A lone tyrosine sits in a loop at this site on the bacterial enzyme 6-carboxy-5,6,7,8-tetrahydropterin synthase, with a leucine, several histidines and a few charged residues nearby. The binder is a 74-residue miniprotein that faces the site with two helices and the loop between them. All structures and binding outcomes here are computed predictions, and none comes from an assay.

Target sequence: MYKLNVTDSFSAAHRLCGYEGACKNLHGHNWKVRIAITCSQLDEIGMALDYGIIKKALAEVLESLDHQYLNDLEALNGMNPTSENLARHIFMELSKQITKPGCKVAEVEIFESERSSVVYTND

Starting binder sequence: GETKAERDVRELLQVTDRLAELLVEDAGATEEYFEWIQNMRLDGAAKKGASEAVFEAVRQKMAAALAEHRRLHQ

A model of the two together, with the target as the first chain:
């Protein structure tokens, strides 16, 4: 089993809203995103999956979030744009794009800052 | 109707207006946050190939918002 890691980032603004609609103040983040793809086999030249394919897939998923006000994005369907919900969203969208047999998205990690991150896995 | 390019500009400026409004309402918003939001909007405009007029509109909206914030909270 091989685990391939790729990182990228996006910048956006959001507010986190409570149960009765009360929202915290607007703030922005430069989110660093790390993903892990697991692959069970190598091809005849010893590669699990081309990093260019992974990088392109991740960039396409992040483009929909990048430079936006996350709370108004229809793709998030009204969910609070917490790092947790963003990680799950990215995981689900990226999984649609990684279709090579024996490979799957295993982890999405989002760093809200250098000192804190959340990892989503499909367990 | 509206072309794709015209819609992209309208939506870009609408999001900028929305963010500016939220910053004006926030008594604790710093000049650093206004600058961060402005830079993020300008970077987004650049990625869409926006005209210099659009860049100037973003800058004017953010400058007006900062001035209004100062008037309301200082």
């Amino acid at each position: 089993m091989y685990k391939l890691n790729v990182t990228d980032s996006f910048s956006a603004a959001h507010r986190l809203c409570g149960y009765e609609g009360a929202c915290k103040n607007l703030h922005g983040h430069n989110w660093k995103v790390r993903i892990a793809i697991t692959c069970s086999q190598l091809d005849e030249i010893g590669m699990a999956l081309d990093y260019g394919i992974i990088k392109k897939a991740l960039a396409e998923v992040l483009e929909s979030l990048d430079h936006q006000y996350l709370n108004d994005l229809e793709a998030l369907n009204g969910m609070n744009p917490t790092s947790e919900n963003l990680a799950r969203h990215i995981f689900m969208e990226l999984s649609k794009q990684i279709t090579k047999p024996g490979c799957k998205v295993a982890e999405v990690e989002i760093f809200e800052s250098e000192r804190s991150s959340v990892v989503y896995t499909n367990d | 109707g509206e072309t794709k390019a015209e819609r992209d500009v309208r939506e870009l400026l609408q999001v900028t207006d929305r963010l500016a409004e939220l910053l004006v309402e926030d008594a604790g918003a710093t000049e650093e946050y206004f600058e961060w939001i402005q830079n993020m909007r300008l970077d987004g405009a650049a990625k869409k190939g926006a005209s210099e007029a659009v860049f100037e509109a973003v800058r004017q909206k953010m400058a007006a918002a900062l001035a209004e914030h100062r008037r309301l909270h200082q």

Mutations are always in the binder. Each variant is built on, and compared with, the best design so far, called the template.

Is I37→R predicted to weaken binding?

Result: Yes, greatly. I37, on the binder's second helix, packs against the target's L26, and with arginine there the model cannot place the binder reliably. A long, charged side chain is probably a poor neighbour for this leucine.

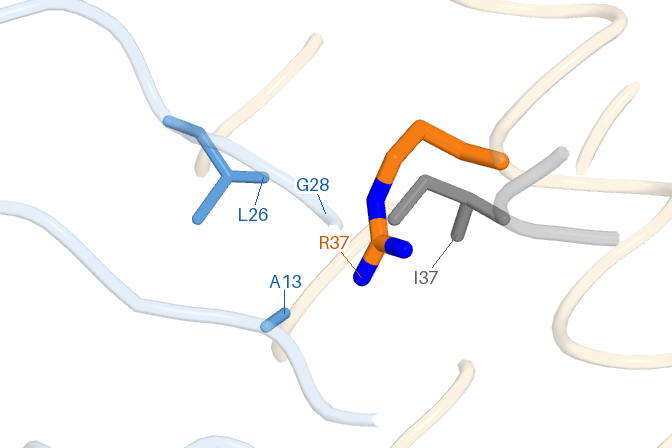
I37→R near the target's A13, L26 and G28, with the old side chain gray, the new one orange and target residues blue. These views use one predicted model apiece and draw its polar contacts as dashes; some don't hold up in repeat predictions, and the text doesn't count them.

Is predicted binding diminished in the R18→L/W36→V/G44→H variant?

Result: Yes, sharply. In the template, R18 lies against the target's Y69 and forms a salt bridge with its D72, W36 covers its A12, G28 and H29, and G44 grazes its H67. The variant has no dependable binding position. Losing a charge, shrinking a large ring or adding bulk at a glycine could each contribute.

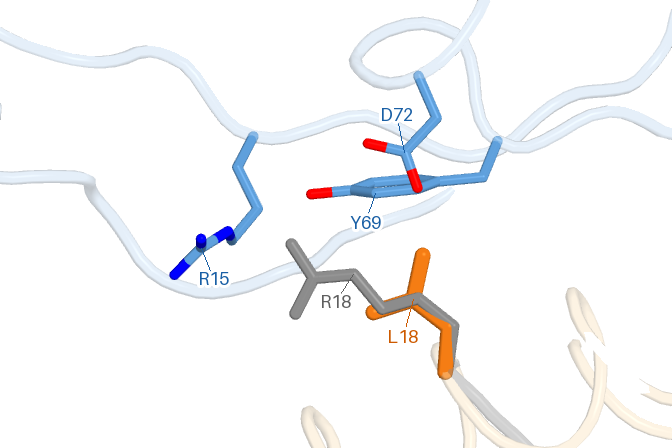
R18→L near the target's R15, Y69 and D72, with the variant laid onto the template's pose.

Would you expect L19→M/L23→W/D43→N to raise, lower or preserve binding?

Result: It lowers predicted binding and leaves the docking uncertain. On the first helix, the template's L19 and L23 both meet the target's L26, and L19 also reaches its Y69. D43 rests on the target's H67. Reshaping the leucines may spoil a close fit, but the mutations cannot be judged separately.

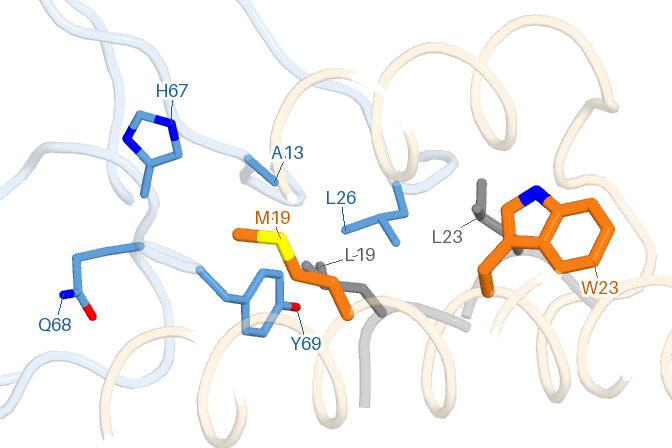
L19→M and L23→W among the target's A13, L26, H67, Q68 and Y69.

Which way does predicted affinity move with V15→T/L19→D/L22→M?

Result: Steeply downward, with no trustworthy model of the complex. All three original side chains border the target's Y69, V15 only lightly. Aspartate at 19 is a plausible culprit, since it puts a charge where leucine made hydrophobic contacts, though it is not tested alone.

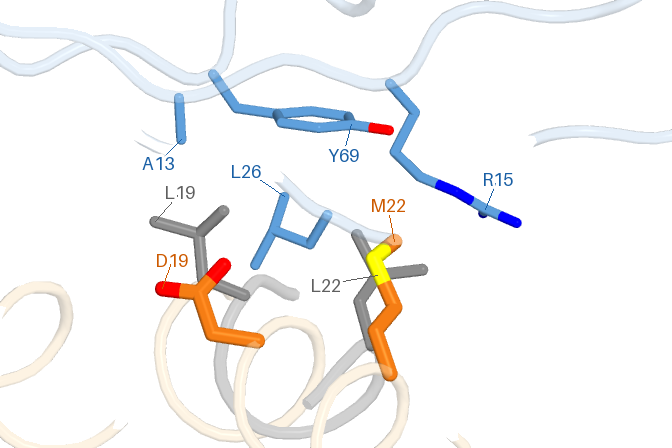
L19→D and L22→M near the target's A13, R15, L26 and Y69.

Does L23→Q/Y33→L weaken binding in the model?

Result: Yes, by a wide margin, and the binder's placement becomes unclear. Glutamine makes position 23 polar beside the target's L26, while leucine replaces a second-helix tyrosine that brushes the target's H27. Either change, or both, could be responsible.

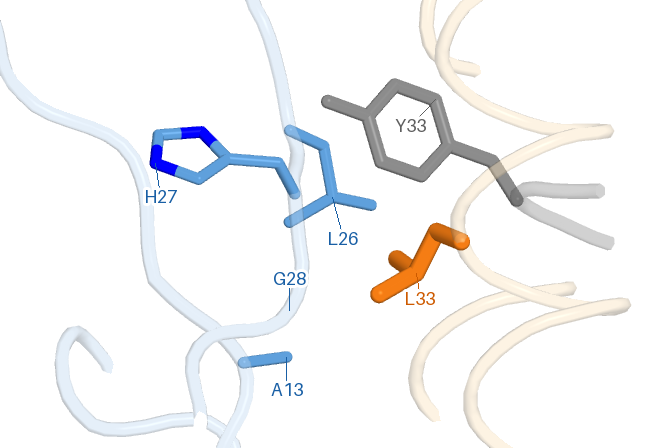
Y33→L beside the target's A13, L26, H27 and G28.

Is binding predicted to be diminished in the R18→H variant?

Result: Yes, diminished, and no reliable pose emerges. Histidine is shorter than arginine and usually uncharged, so it is unlikely to sustain the salt bridge to the target's D72 while also lying against its Y69. This single mutation suggests that arginine's reach and charge matter.

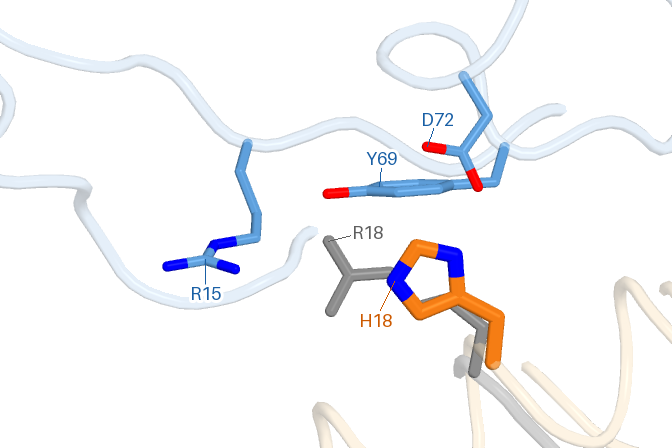
R18→H with the target's R15, Y69 and D72.

Does R41→Q raise, lower or preserve predicted binding?

Result: It raises it. On the second helix, R41 donates a hydrogen bond to the backbone of the target's H67, whereas glutamine hardly reaches that residue. Elsewhere, the binder's K4 gains a salt bridge to the target's E63, V15 packs on the target's Q68 and M40 on its S11, while W36 leaves its A12. The benefit may come from a small resettling of the whole binder. This variant becomes the template.

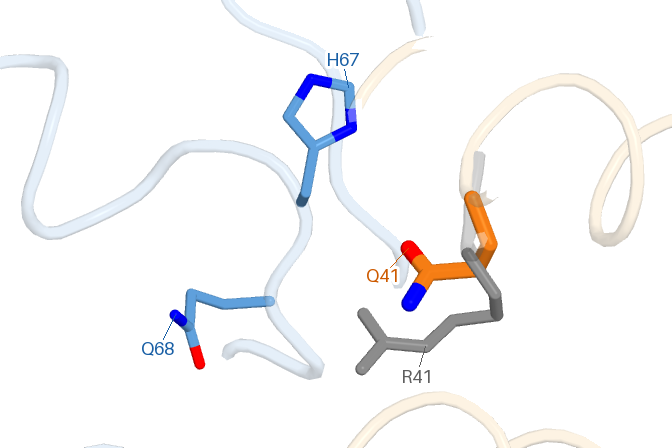
R41→Q next to the target's H67 and Q68.

In which direction does computed affinity move with Y33→L alone?

Result: Far downward. In the current template, Y33 packs against the target's L26 and H27, and the leucine variant cannot be docked with confidence. In this setting, the smaller side chain may leave those residues too poorly covered.

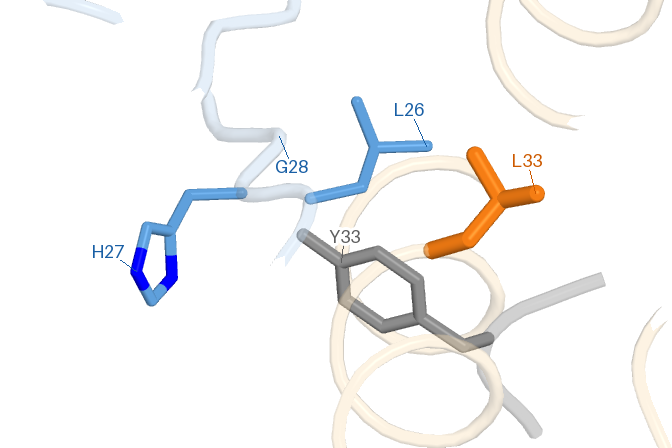
Y33→L facing the target's L26, H27 and G28.

Is L22→S expected to weaken binding?

Result: Yes, predicted binding falls. L22 packs against the target's L26 and Y69. Serine keeps the tyrosine contact and forms hydrogen bonds to the target's R15 and Y69, but misses its L26. The binder's L19 also loses that leucine, though I37 picks it up. The new hydrogen bonds apparently do not repay the lost hydrophobic packing.

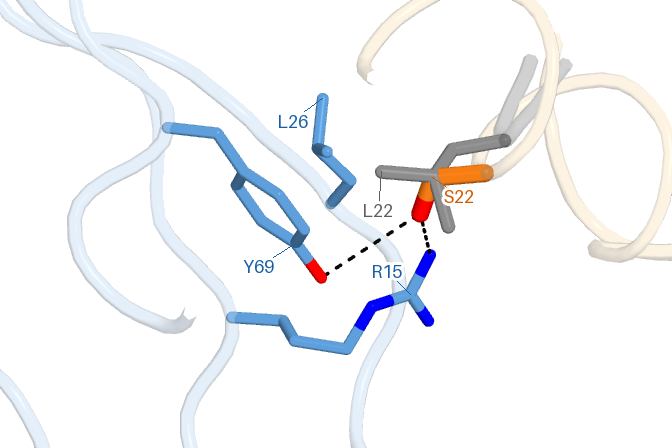
L22→S among the target's R15, L26 and Y69.

Is modelled binding diminished in the L22→M/K47→A variant?

Result: Yes, severely, and the pose is unresolved. Methionine replaces the branched leucine that meets the target's L26 and Y69 with a more flexible chain. Alanine cannot make the salt bridge from the second helix's K47 to the target's D66. Neither effect is isolated.

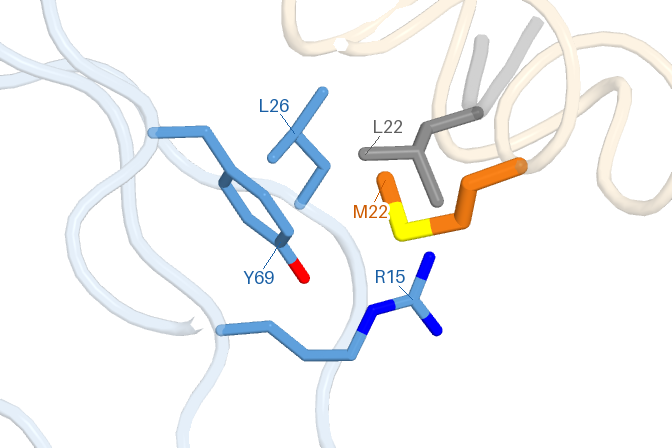
L22→M near the target's R15, L26 and Y69.

Is D26→Q/D43→M predicted to raise, lower or preserve binding?

Result: To raise it. In the binder's loop, Q26 keeps aspartate's contact with the target's N25 and adds a hydrogen bond to the backbone of the target's L26. Glutamine is longer and, unlike aspartate, can donate such bonds. M43 only skims the target's H67, where D43 packed. The new bond is an attractive explanation, but removing the charge at 43 may also help. Both mutations enter the template.

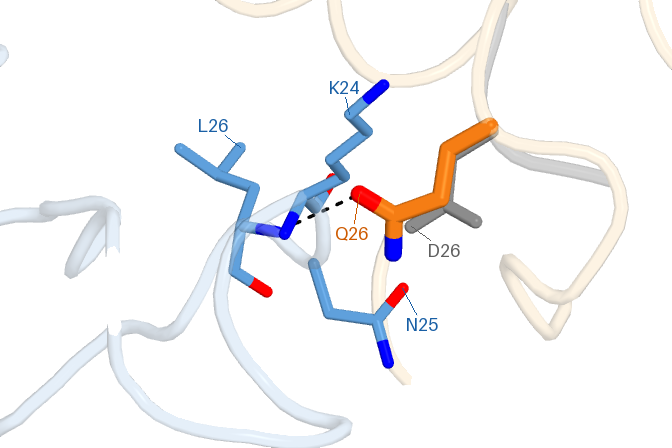
D26→Q alongside the target's K24, N25 and L26.

Where does predicted affinity go with V15→A/W36→T?

Result: Sharply down, with no convincing placement of the binder. V15 packs on the target's Q68, and W36 lies across its G28 and H29. Both replacements are smaller. A glycine leaves backbone exposed for a broad ring to cover, which threonine probably cannot do, although V15→A may share the blame.

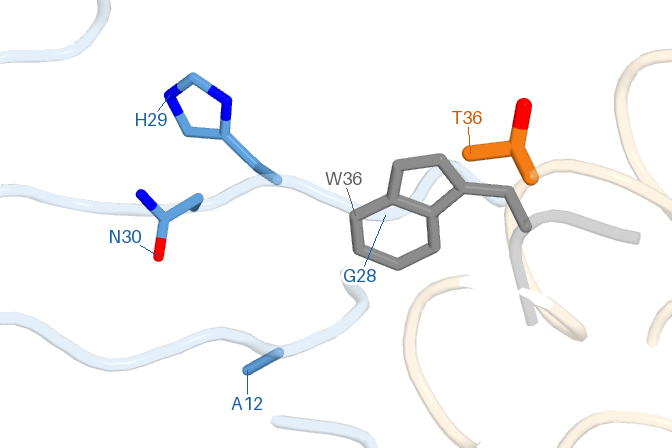
W36→T over the target's A12, G28, H29 and N30.

Does L19→A weaken computed binding?

Result: Yes, drastically, and the model no longer settles on a pose. L19 spans the target's L26 and Y69, and alanine's methyl group likely leaves a gap between them. This time the loss can be assigned to position 19 alone.

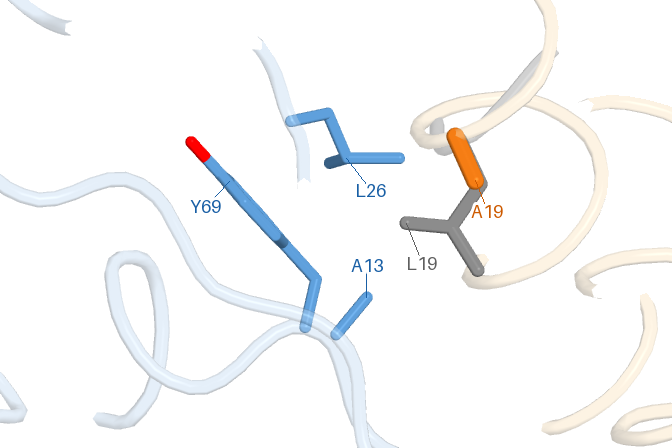
L19→A near the target's A13, L26 and Y69.

Is predicted binding diminished in the L12→F variant?

Result: No, it is about the same. L12, on the first helix, has no lasting contact with the target, and phenylalanine just grazes the target's H67. The binder's K4 loses its salt bridge to the target's E63, but the binder's D8 also moves away from that like charge, so the effects may cancel. The template stays as it is.

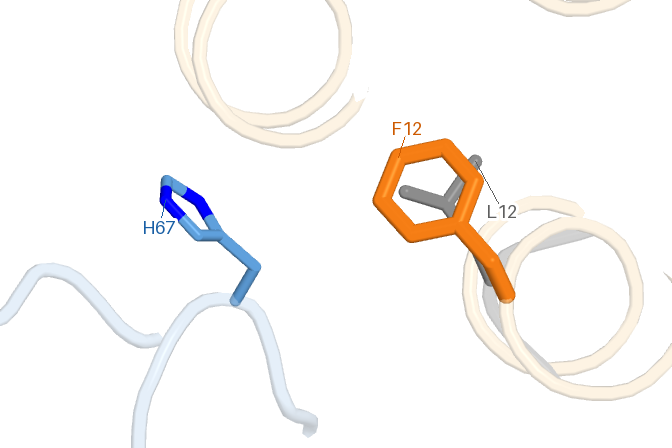
L12→F near the target's H67.

Should L19→R/L22→F/K47→I raise, lower or preserve binding in the model?

Result: It lowers predicted binding heavily, leaving no credible pose. The two leucines against the target's L26 and Y69 give way to a charged chain and a bulky ring, and isoleucine cannot pair with the target's D66 as K47 does. Disturbed leucine packing would fit the earlier variants, but is not separable here.

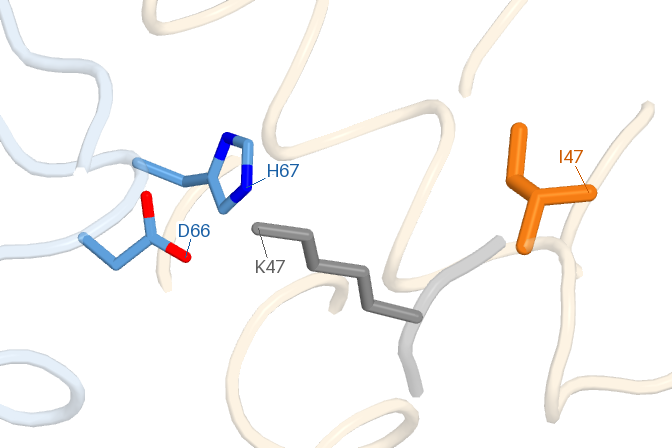
K47→I near the target's D66 and H67, with the variant laid onto the template's pose.

Which way does modelled affinity move with A27→P/Y33→L/K47→E?

Result: Strongly upward. E47 gives up the salt bridge and sits close to the like-charged D66 of the target, but it packs against the target's H67 and hydrogen-bonds to it. P27, like the alanine before it, makes no persistent target contact, though proline may stiffen the loop. The binder's Q26 now also packs on the target's L26.

Y33 only brushes the target's L26 and H27 in this template, and L33 does much the same while also skimming its G28. Because Y33→L alone was very costly in an earlier template, its effect seems to depend on context. The contacts do not fully explain the gain, and no single mutation can claim it. All three are carried forward.

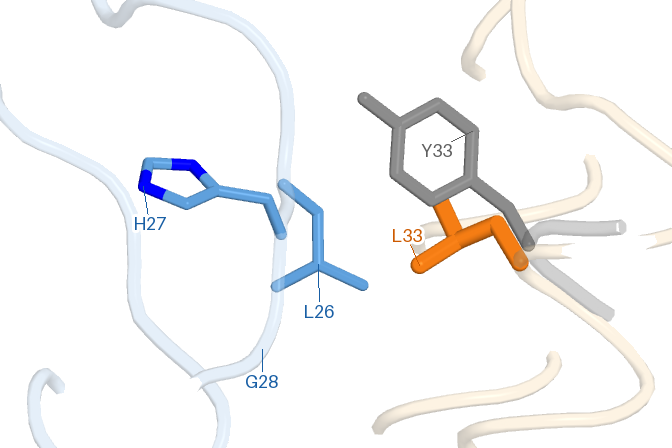
Y33→L by the target's L26, H27 and G28.

Is Q26→W/I37→L/E47→S predicted to weaken binding?

Result: Yes, greatly. W26 still packs on the target's N25 and L26 but lacks the backbone hydrogen bond. S47 loses the hydrogen bond to the target's H67 and scarcely reaches it. L37, like I37, is marginal at the target's A13, and adds a faint contact with its L26, which the binder's L19 loses. The missing bonds and packing probably all count.

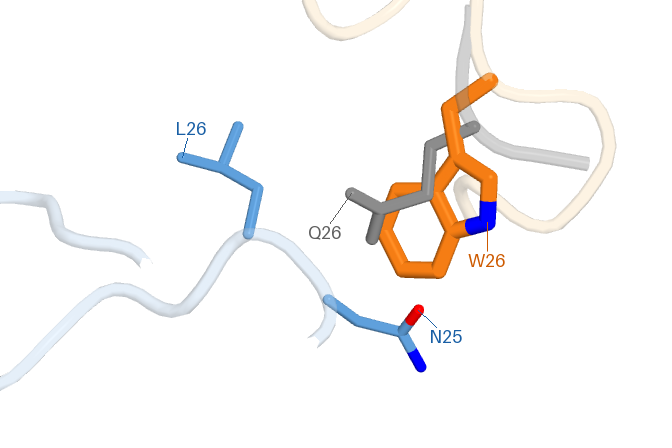
Q26→W against the target's N25 and L26.

Is computed binding diminished in the Q26→R variant?

Result: Yes, by a lot. Arginine packs on the target's N25 and hydrogen-bonds to it, but gives up both the packing and the backbone hydrogen bond at the target's L26. A bond to the neighbouring residue appears to be no substitute, which supports a specific role for glutamine.

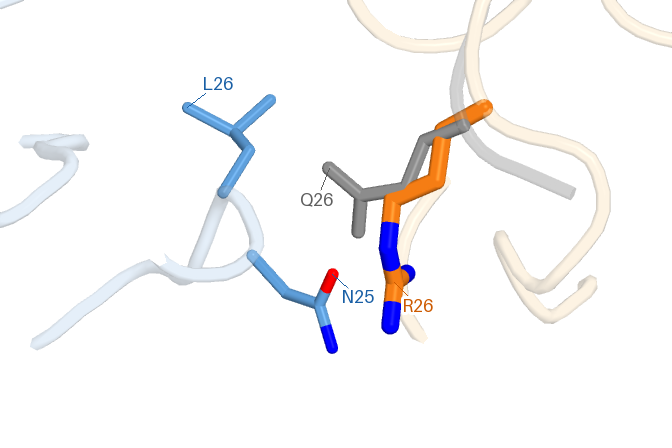
Q26→R beside the target's N25 and L26.

The best design overall carries D26→Q/A27→P/Y33→L/R41→Q/D43→M/K47→E. Its interface is modelled with confidence, and it is predicted to bind far better than the starting design.

Final binder sequence: GETKAERDVRELLQVTDRLAELLVEQPGATEELFEWIQNMQLMGAAEKGASEAVFEAVRQKMAAALAEHRRLHQ

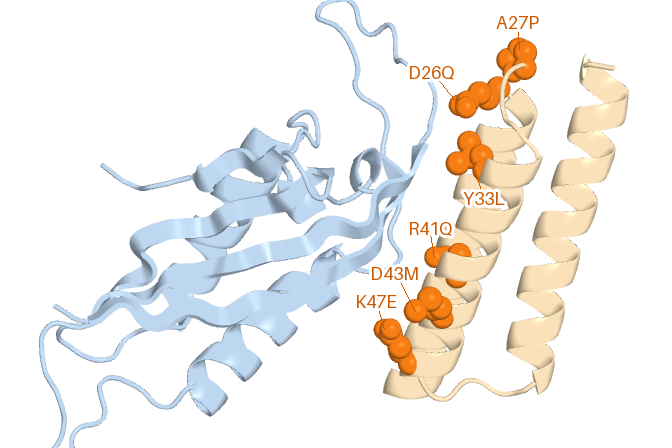
The final complex, with the target pale blue, the binder pale orange and side chains that differ from the start as orange spheres.

The predictions favor a binder that covers the target's L26 and Y69 with leucines at 19, 22 and 23, with the clearest evidence for 19 and 22. They also favor arginine at 18 to reach the target's D72, and glutamine at 26 to bond to the backbone of the target's L26. On the second helix, glutamine is preferred to arginine at 41.

Less certain are tryptophan at 36 over the target's G28 and H29, valine at 15 against its Q68, and glutamate at 47 bonded to its H67, since these are only changed in combination. M40, which contacts the target's S11, A12 and H67, is never varied.

The predictions argue against small or polar replacements for the central leucines, histidine at 18, and arginine at 26 or 37. Leucine at 33 is favored only in the company of other mutations. At this site, an added hydrogen bond seems of little value when it costs packing against the target's L26.